The starting design is a nanobody modelled against an ArsR-type helix-turn-helix protein from Actinomycetes. Nothing here has been measured: every structure and every effect on binding is a prediction.

Target sequence: MDAARLAQILSALGSEPRLRIIASLETESTHVSELARRLGMSRPLLYQHLNRLEAARLIESGLEQLGESRVRKHYWVAPFQLEITPDHIVRLINQE

Starting nanobody: EVQLVESGGGLVQAGGSLRLSCVASGIDVEYEDLAWYRQPPGNERDWVATIEGDNTDYADSVKGRFTVSRDNAKNTLYLQMNSLEPEDTATYYCWDMDTGIWGQGTLVTVSS

Co-folded model of the target and the binder:
Amino acid sequence: MDAARLAQILSALGSEPRLRIIASLETESTHVSELARRLGMSRPLLYQHLNRLEAARLIESGLEQLGESRVRKHYWVAPFQLEITPDHIVRLINQE
Amino acid sequence: EVQLVESGGGLVQAGGSLRLSCVASGIDVEYEDLAWYRQPPGNERDWVATIEGDNTDYADSVKGRFTVSRDNAKNTLYLQMNSLEPEDTATYYCWDMDTGIWGQGTLVTVSS
């Protein structure tokens, strides 16, 4: 992991709504309509946050077919572990 | 593959009417939650109408003038636009709310 990647992750996580999205999906992955209901958030706003998290590779999605006629986008948290200290930042900058 | 293709846009005089179509593949319009959005030149994308099951809802600016409907046999979502105003000039987009997929848009220009 380099400094640019760390900055991308921190930018995506630097939002209370996005932290709440991650917490909800980690407890139980689901599709966008249910996630919107859990969080009291409109689907358009939720998609904006989901797109930010997915672009940072903190969540993943897939199309899920329910029976023969309905398709939904299902989301889950991608594995990540982050430890941030001043010494770690110095090492990332100097490892180039 | 889920795909939405809008058509029916064009140039129309103020007071006129136009019907937009959104042909879907990879989903059934009968079972999906669907919406129309529009993007006026130089502006952000604005919500126009939603159809969820038998329920329809509209932005205040288009109520009474626009009607959303679907034809399940043709797998098509429609937007009927009446009493068009120059302020309705925009690129119109179909959106599948269950998958987050957008169409490519169709341009509507309303001249005064």

Residues are numbered sequentially along each chain, not by an antibody scheme. The nanobody's CDR1 lies against the target's strand residues Ser69, Arg70 and Val71. Its CDR3 spans the target's helical Arg43, Pro44 and Tyr47 and reaches Leu63, Val71 and Lys73 on the strands. An acidic residue from each CDR (Asp33, Glu52 and Asp98) pairs with the target's Arg43.

Each trial mutates the template, the best nanobody so far. Mutated residues are always the binder's, and the partners they touch are the target's.

## Trial 1: CDR1 and CDR3

Gly26 grazes the target's Val71, Asp33 forms salt bridges with Arg43 and Arg70, and the Gly100 backbone hydrogen-bonds to Tyr47. What is Gly26Leu/Asp33Pro/Gly100Ser likely to do to binding?

Prediction: Likely diminish it greatly. No reliable pose emerges. Proline removes a charge and constrains the backbone, but any of the three mutations could be responsible.

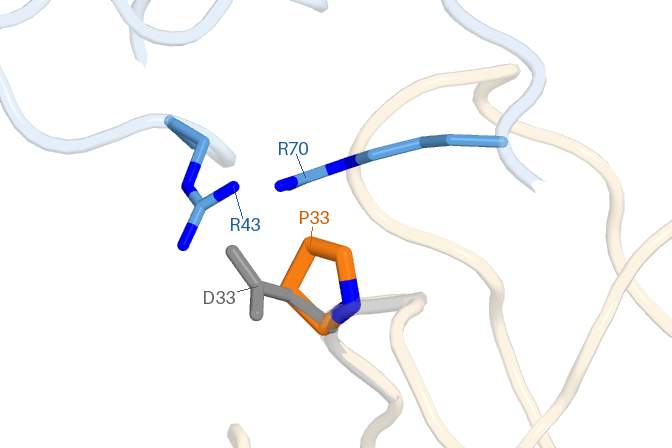
Asp33Pro, overlaid on the template's pose near Arg43 and Arg70, with the old side chain gray, the new one orange and target residues blue. Dashes in these pictures mark polar contacts in a single prediction; only those that persist from model to model count as bonds in the text.

## Trial 2: Position 32

Glu32 hydrogen-bonds to the backbone of the target's Val71. Is it true that Glu32Gln would leave binding unaffected?

Prediction: No, binding would rise. Glutamine keeps the bond and also packs against Val71. A neutral amide may suit this spot because it can donate hydrogen bonds and costs less to bury than a charge. This variant becomes the template.

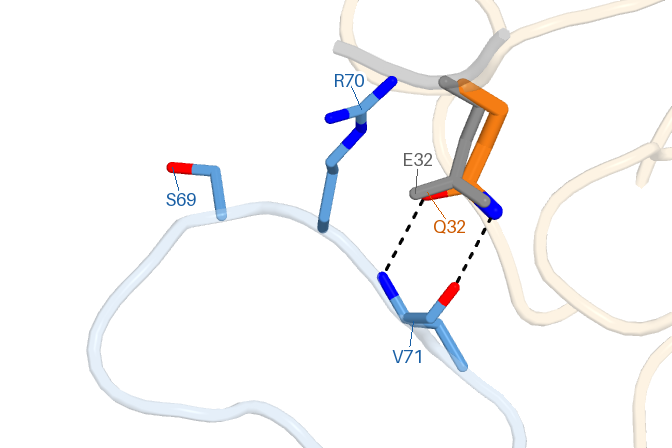
Glu32Gln beside the target's Ser69, Arg70 and Val71.

## Trial 3: Position 98

Asp98 now pairs with the target's Arg43 and Arg70 and hydrogen-bonds to Ser33, while its backbone bonds to Tyr47 and Lys73. Is Asp98Glu a stronger binder than the template, or a weaker one?

Prediction: Neither; it binds about equivalently. Glutamate keeps all but the Tyr47 bond and packs on Arg72, though the binder's Asp33 loses Arg70. Either acid seems to serve. The template stays.

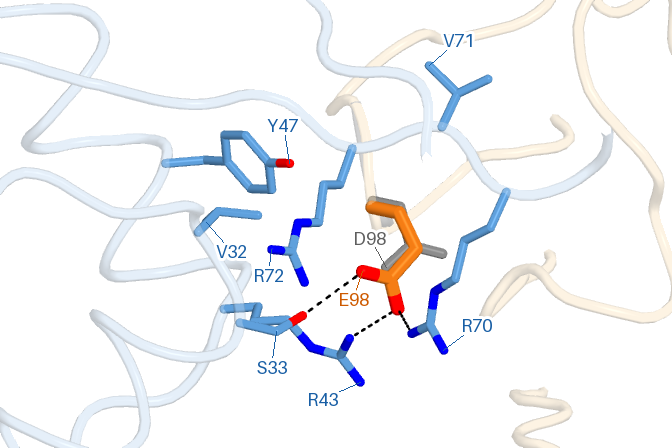
Asp98Glu among the target's Ser33, Arg43, Arg70 and Arg72.

## Trial 4: Three CDR3 positions

Met97 rests on the target's Arg43, Asp98 pairs with Arg43 and Arg70, and both join Gly100 in backbone bonds to Tyr47. What is Met97Trp/Asp98Tyr/Gly100Asn likely to do to binding?

Prediction: Likely weaken it severely. The complex cannot be modelled with confidence. Added bulk and lost charge are both plausible causes, and this trial cannot separate them.

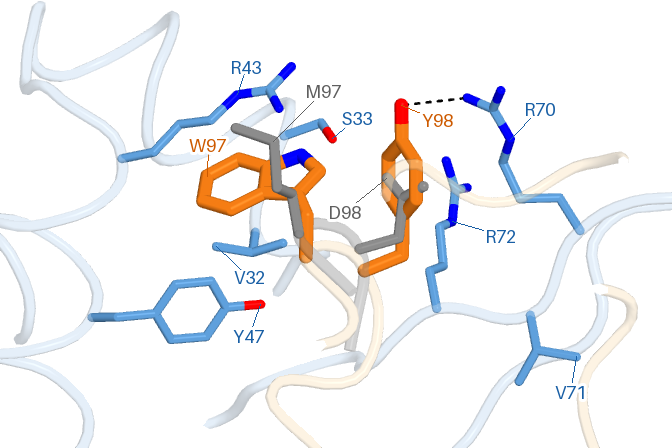
Asp98Tyr and Met97Trp near the target's Arg43, Tyr47 and Arg70.

## Trial 5: Position 98

The Asp98 side chain engages the target's Ser33, Arg43 and Arg70. Would Asp98Ser leave binding unaffected?

Prediction: No, binding would drop. Serine keeps the backbone bonds to Tyr47 and Lys73 but loses all three side-chain partners. Since glutamate is tolerated, the carboxylate probably matters more than its exact reach.

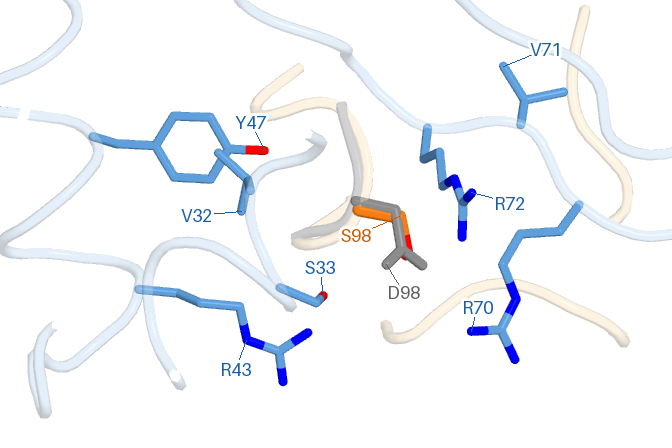
Asp98Ser with the target's Ser33, Arg43, Tyr47 and Arg70.

## Trial 6: Position 100

Gly100 meets the target's Tyr47 through a backbone hydrogen bond. Which better describes Gly100Trp: stronger than the template, or weaker?

Prediction: Much weaker. No dependable binding mode is found. The loop may lack room for a side chain here, or need a conformation that glycine adopts most easily.

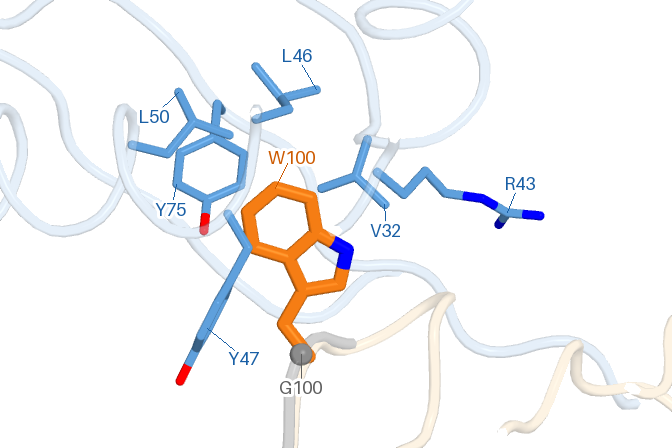
Gly100Trp near the target's Val32, Leu46, Tyr47 and Leu50.

## Trial 7: Position 100

What is Gly100Ile, a smaller hydrophobic replacement for that same partner of the target's Tyr47, likely to do to binding?

Prediction: Likely diminish it greatly. Isoleucine does pack on the target's Val32, Tyr47 and Lys73, but the backbone bond to Tyr47 disappears, as do those from the binder's Thr99 to Tyr47 and Lys73. The side chain apparently displaces the loop, and new packing does not compensate.

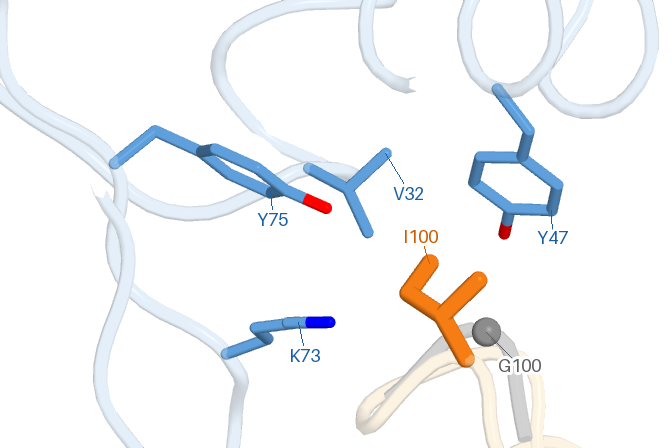
Gly100Ile among the target's Val32, Tyr47, Lys73 and Tyr75.

## Trial 8: CDR1 and CDR3

Tyr31 lies against the target's Ser69 and Arg70, with a backbone bond to the latter. Gly26 skims Val71, and Gly100 bonds to Tyr47. Would Gly26Asp/Tyr31Pro/Gly100Ala leave binding unaffected?

Prediction: No, binding would drop sharply. The nanobody has no convincing placement. Proline could distort CDR1, and even alanine might crowd position 100, but neither is tested alone.

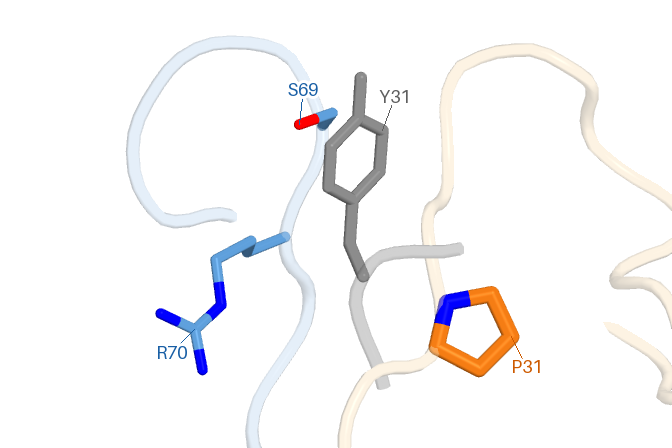
Tyr31Pro beside the target's Ser69 and Arg70.

## Trial 9: CDR1 and CDR3

Tyr31 contacts the target's Ser69 and Arg70, Asp98 bridges Arg43 and Arg70, and Gly100 bonds to Tyr47. Is Tyr31Asp/Asp98Leu/Gly100Val stronger or weaker than the template?

Prediction: Far weaker, with no trustworthy pose. Removing the acid at 98 and replacing Gly100 are each unfavorable in single mutants, so the result says little about Tyr31Asp.

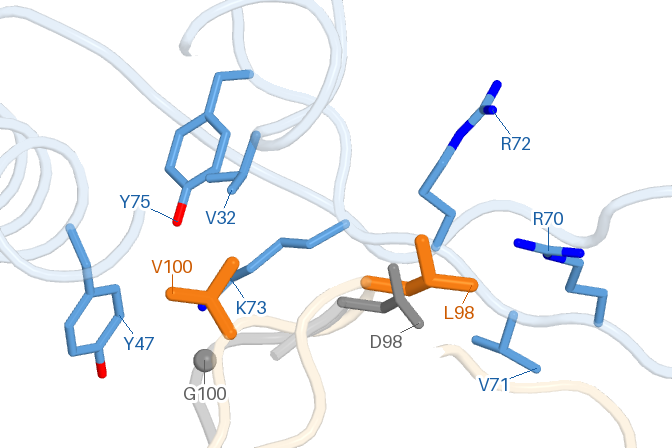
Asp98Leu and Gly100Val near the target's Tyr47, Arg70 and Lys73.

## Trial 10: Position 27

Ile27 packs against the target's Val71. What is Ile27Thr likely to do to binding?

Prediction: Likely next to nothing. Threonine, also branched, still touches Val71. The binder's Val2 joins it there as Gln32 gives up its packing, and other nearby contacts are traded. A large hydrophobic side chain seems optional here. The template is unchanged.

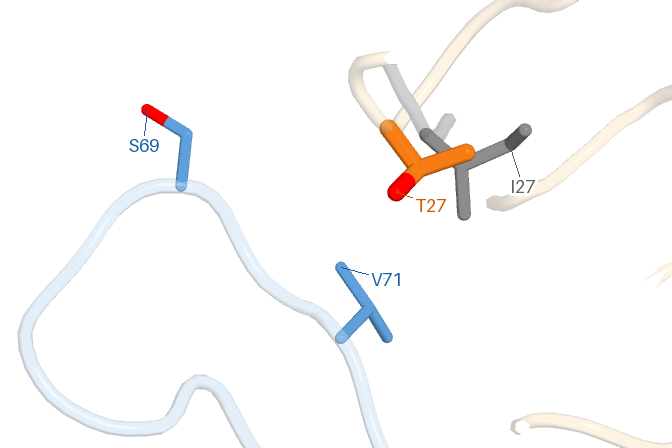
Ile27Thr with the target's Ser69 and Val71.

## Trial 11: Position 32

Gln32 packs on the target's Val71 and hydrogen-bonds to its backbone. Is it true that Gln32Tyr would leave binding unaffected?

Prediction: No, binding would fall steeply. The model settles on no credible complex. A rigid ring probably cannot reach the strand backbone as the slimmer glutamine and glutamate do.

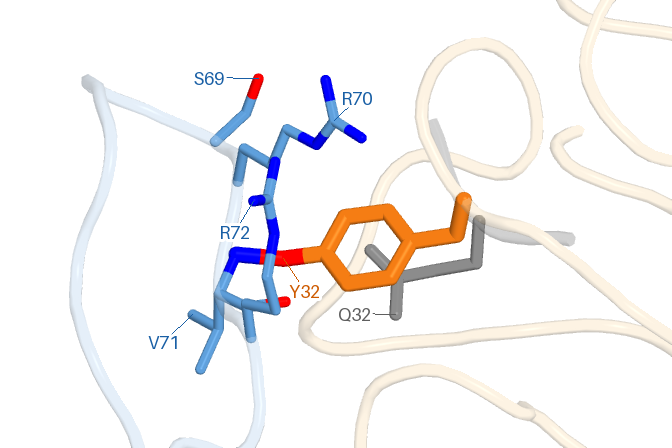
Gln32Tyr near the target's Arg70, Val71 and Arg72.

## Trial 12: Position 31

Tyr31 packs on the target's Ser69 and Arg70, and its backbone bonds to Arg70. Is Tyr31Glu the stronger binder or the weaker?

Prediction: Neither; it roughly matches the template, which is kept. Glutamate retains the packing but loses the bond, and forms no salt bridge. The binder's Asp28 gains a hydrogen bond to Ser69, while Asp33 and Asp98 lose Arg70. Both the ring and those Arg70 salt bridges appear dispensable.

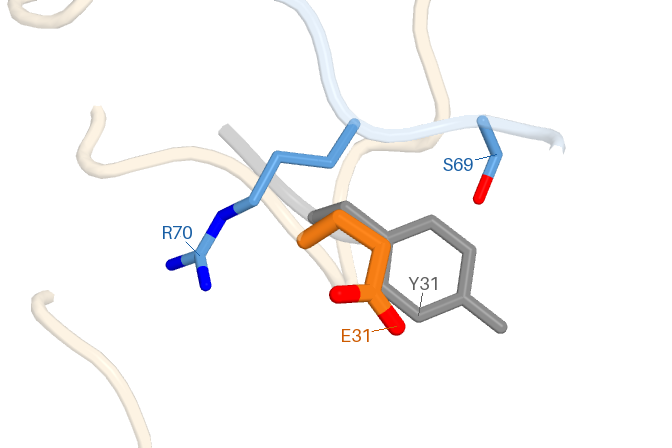
Tyr31Glu beside the target's Ser69 and Arg70.

## Trial 13: CDR1 and CDR3

Ile27 and Gln32 both contact the target's Val71, while Met97 rests on Arg43 and bonds to Tyr47. What is Ile27Tyr/Gln32Phe/Met97Glu likely to do to binding?

Prediction: Likely reduce it drastically. The pose becomes uncertain. Phenylalanine at 32 is a suspect, given the tyrosine result, but the other mutations may contribute.

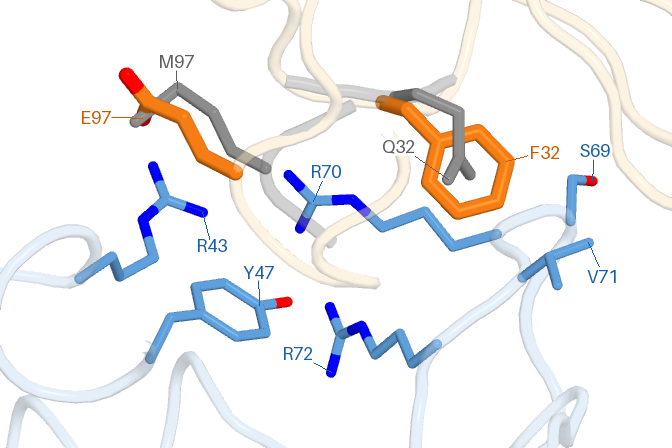
Met97Glu and Gln32Phe, overlaid on the template's pose near the target's Arg43, Tyr47 and Val71.

## Trial 14: CDR2 and CDR3

Glu52 pairs with the target's Arg43. Thr99 packs on Leu63 and Val71 and makes backbone bonds to Lys73 and, like Gly100, to Tyr47. Would Glu52Arg/Thr99Tyr/Gly100His leave binding unaffected?

Prediction: No, binding would drop greatly. No well-defined complex results. Arginine could repel Arg43 and the two rings could crowd CDR3, though the cause is not isolated.

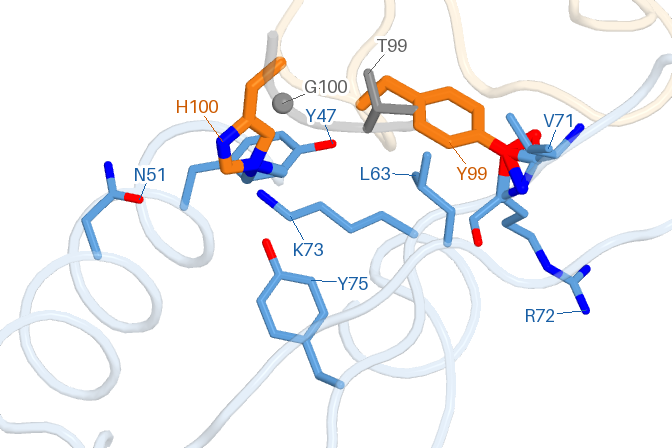
Thr99Tyr and Gly100His near the target's Tyr47, Leu63, Val71 and Lys73.

## Trial 15: Three CDR1 positions

Tyr31 touches the target's Ser69 and Arg70, Gln32 bonds to Val71, and Asp33 pairs with Arg43 and Arg70. Is Tyr31Asp/Gln32Asp/Asp33Glu stronger or weaker than the template?

Prediction: Much weaker, with no reliable placement. Despite the nearby arginines, adjacent acids may repel one another, or aspartate at 32 may fall short of the Val71 backbone.

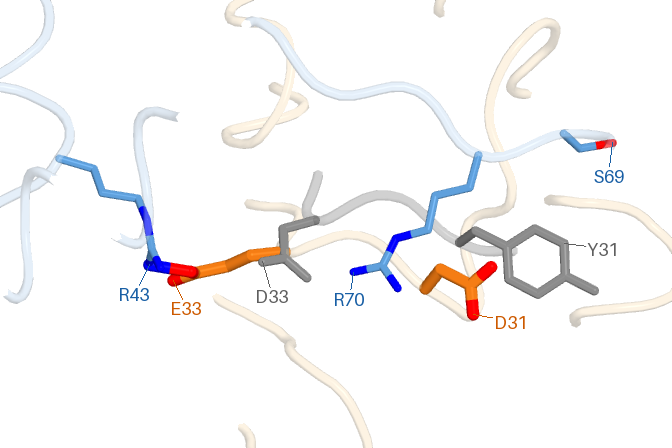
Tyr31Asp and Asp33Glu near the target's Arg43, Ser69 and Arg70.

## Trial 16: CDR1 and CDR3

Ile27 packs on the target's Val71, and Tyr31 on Ser69 and Arg70. Thr99 contacts Leu63 and Val71, with backbone bonds to Tyr47 and Lys73. What is Ile27Met/Tyr31Asn/Thr99Gly likely to do to binding?

Prediction: Likely enhance it. Met27 still packs on Val71, Asn31 keeps the packing and backbone bond with Arg70, and Gly99 only brushes the target. The binder's Val2 reaches Leu63, and the backbones of Gly26 and Asp28 bond to Gln65 and Ser69 respectively, while both Arg70 salt bridges go. Smaller residues at 31 and 99 may let the nanobody settle against the strands, but no single mutation can take the credit. This variant becomes the template.

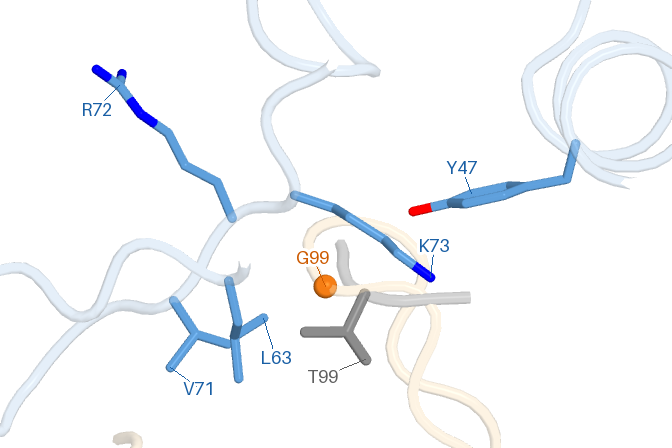
Thr99Gly among the target's Tyr47, Leu63, Val71 and Lys73.

## Trial 17: Position 28

Asp28 packs on the target's Ser69 and shares a backbone-to-backbone bond with it. Would Asp28Ala leave binding unaffected?

Prediction: Yes, essentially unaffected. Alanine keeps both contacts and adds a backbone bond to the target's Glu68, suggesting that this position works mainly through its main chain. The template stays.

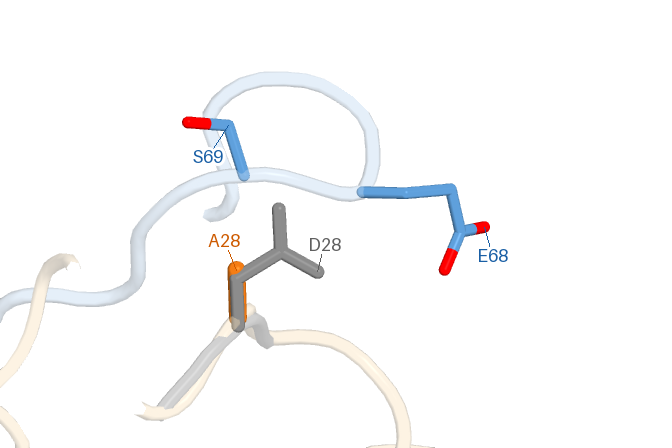
Asp28Ala beside the target's Glu68 and Ser69.

## What this target wants

The best design comes from trial 16 and carries Ile27Met/Tyr31Asn/Glu32Gln/Thr99Gly. It is predicted to bind far better than the start, although confidence in its interface is only moderate.

Final nanobody: EVQLVESGGGLVQAGGSLRLSCVASGMDVENQDLAWYRQPPGNERDWVATIEGDNTDYADSVKGRFTVSRDNAKNTLYLQMNSLEPEDTATYYCWDMDGGIWGQGTLVTVSS

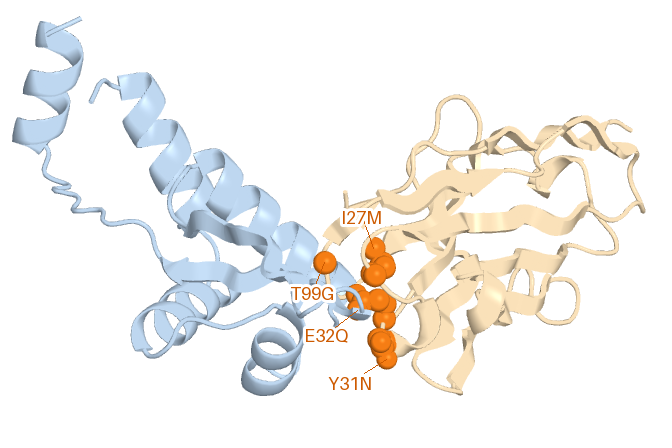
The final complex, with the target pale blue, the binder pale orange and the side chains that differ from the start as orange spheres.

Around the target's Arg43 and Tyr47, the predictions favor an acid at binder position 98 and glycine at 100. The acids Asp33 and Glu52 also pair with Arg43, while Trp95 packs on Pro44 and Tyr47 and Met97 on Arg43, though none of these four is tested alone.

Along the target's strands, they favor glutamine at binder position 32, bonding to the Val71 backbone, and a CDR1 that lies close enough to make backbone bonds of its own. Positions 27, 28 and 31 accept varied side chains, and glycine at 99 is favored in combination with Met27 and Asn31.

The predictions argue against replacing Gly100, removing the charge at 98, placing an aromatic ring at 32 or making positions 31 to 33 into the acidic run Asp-Asp-Glu.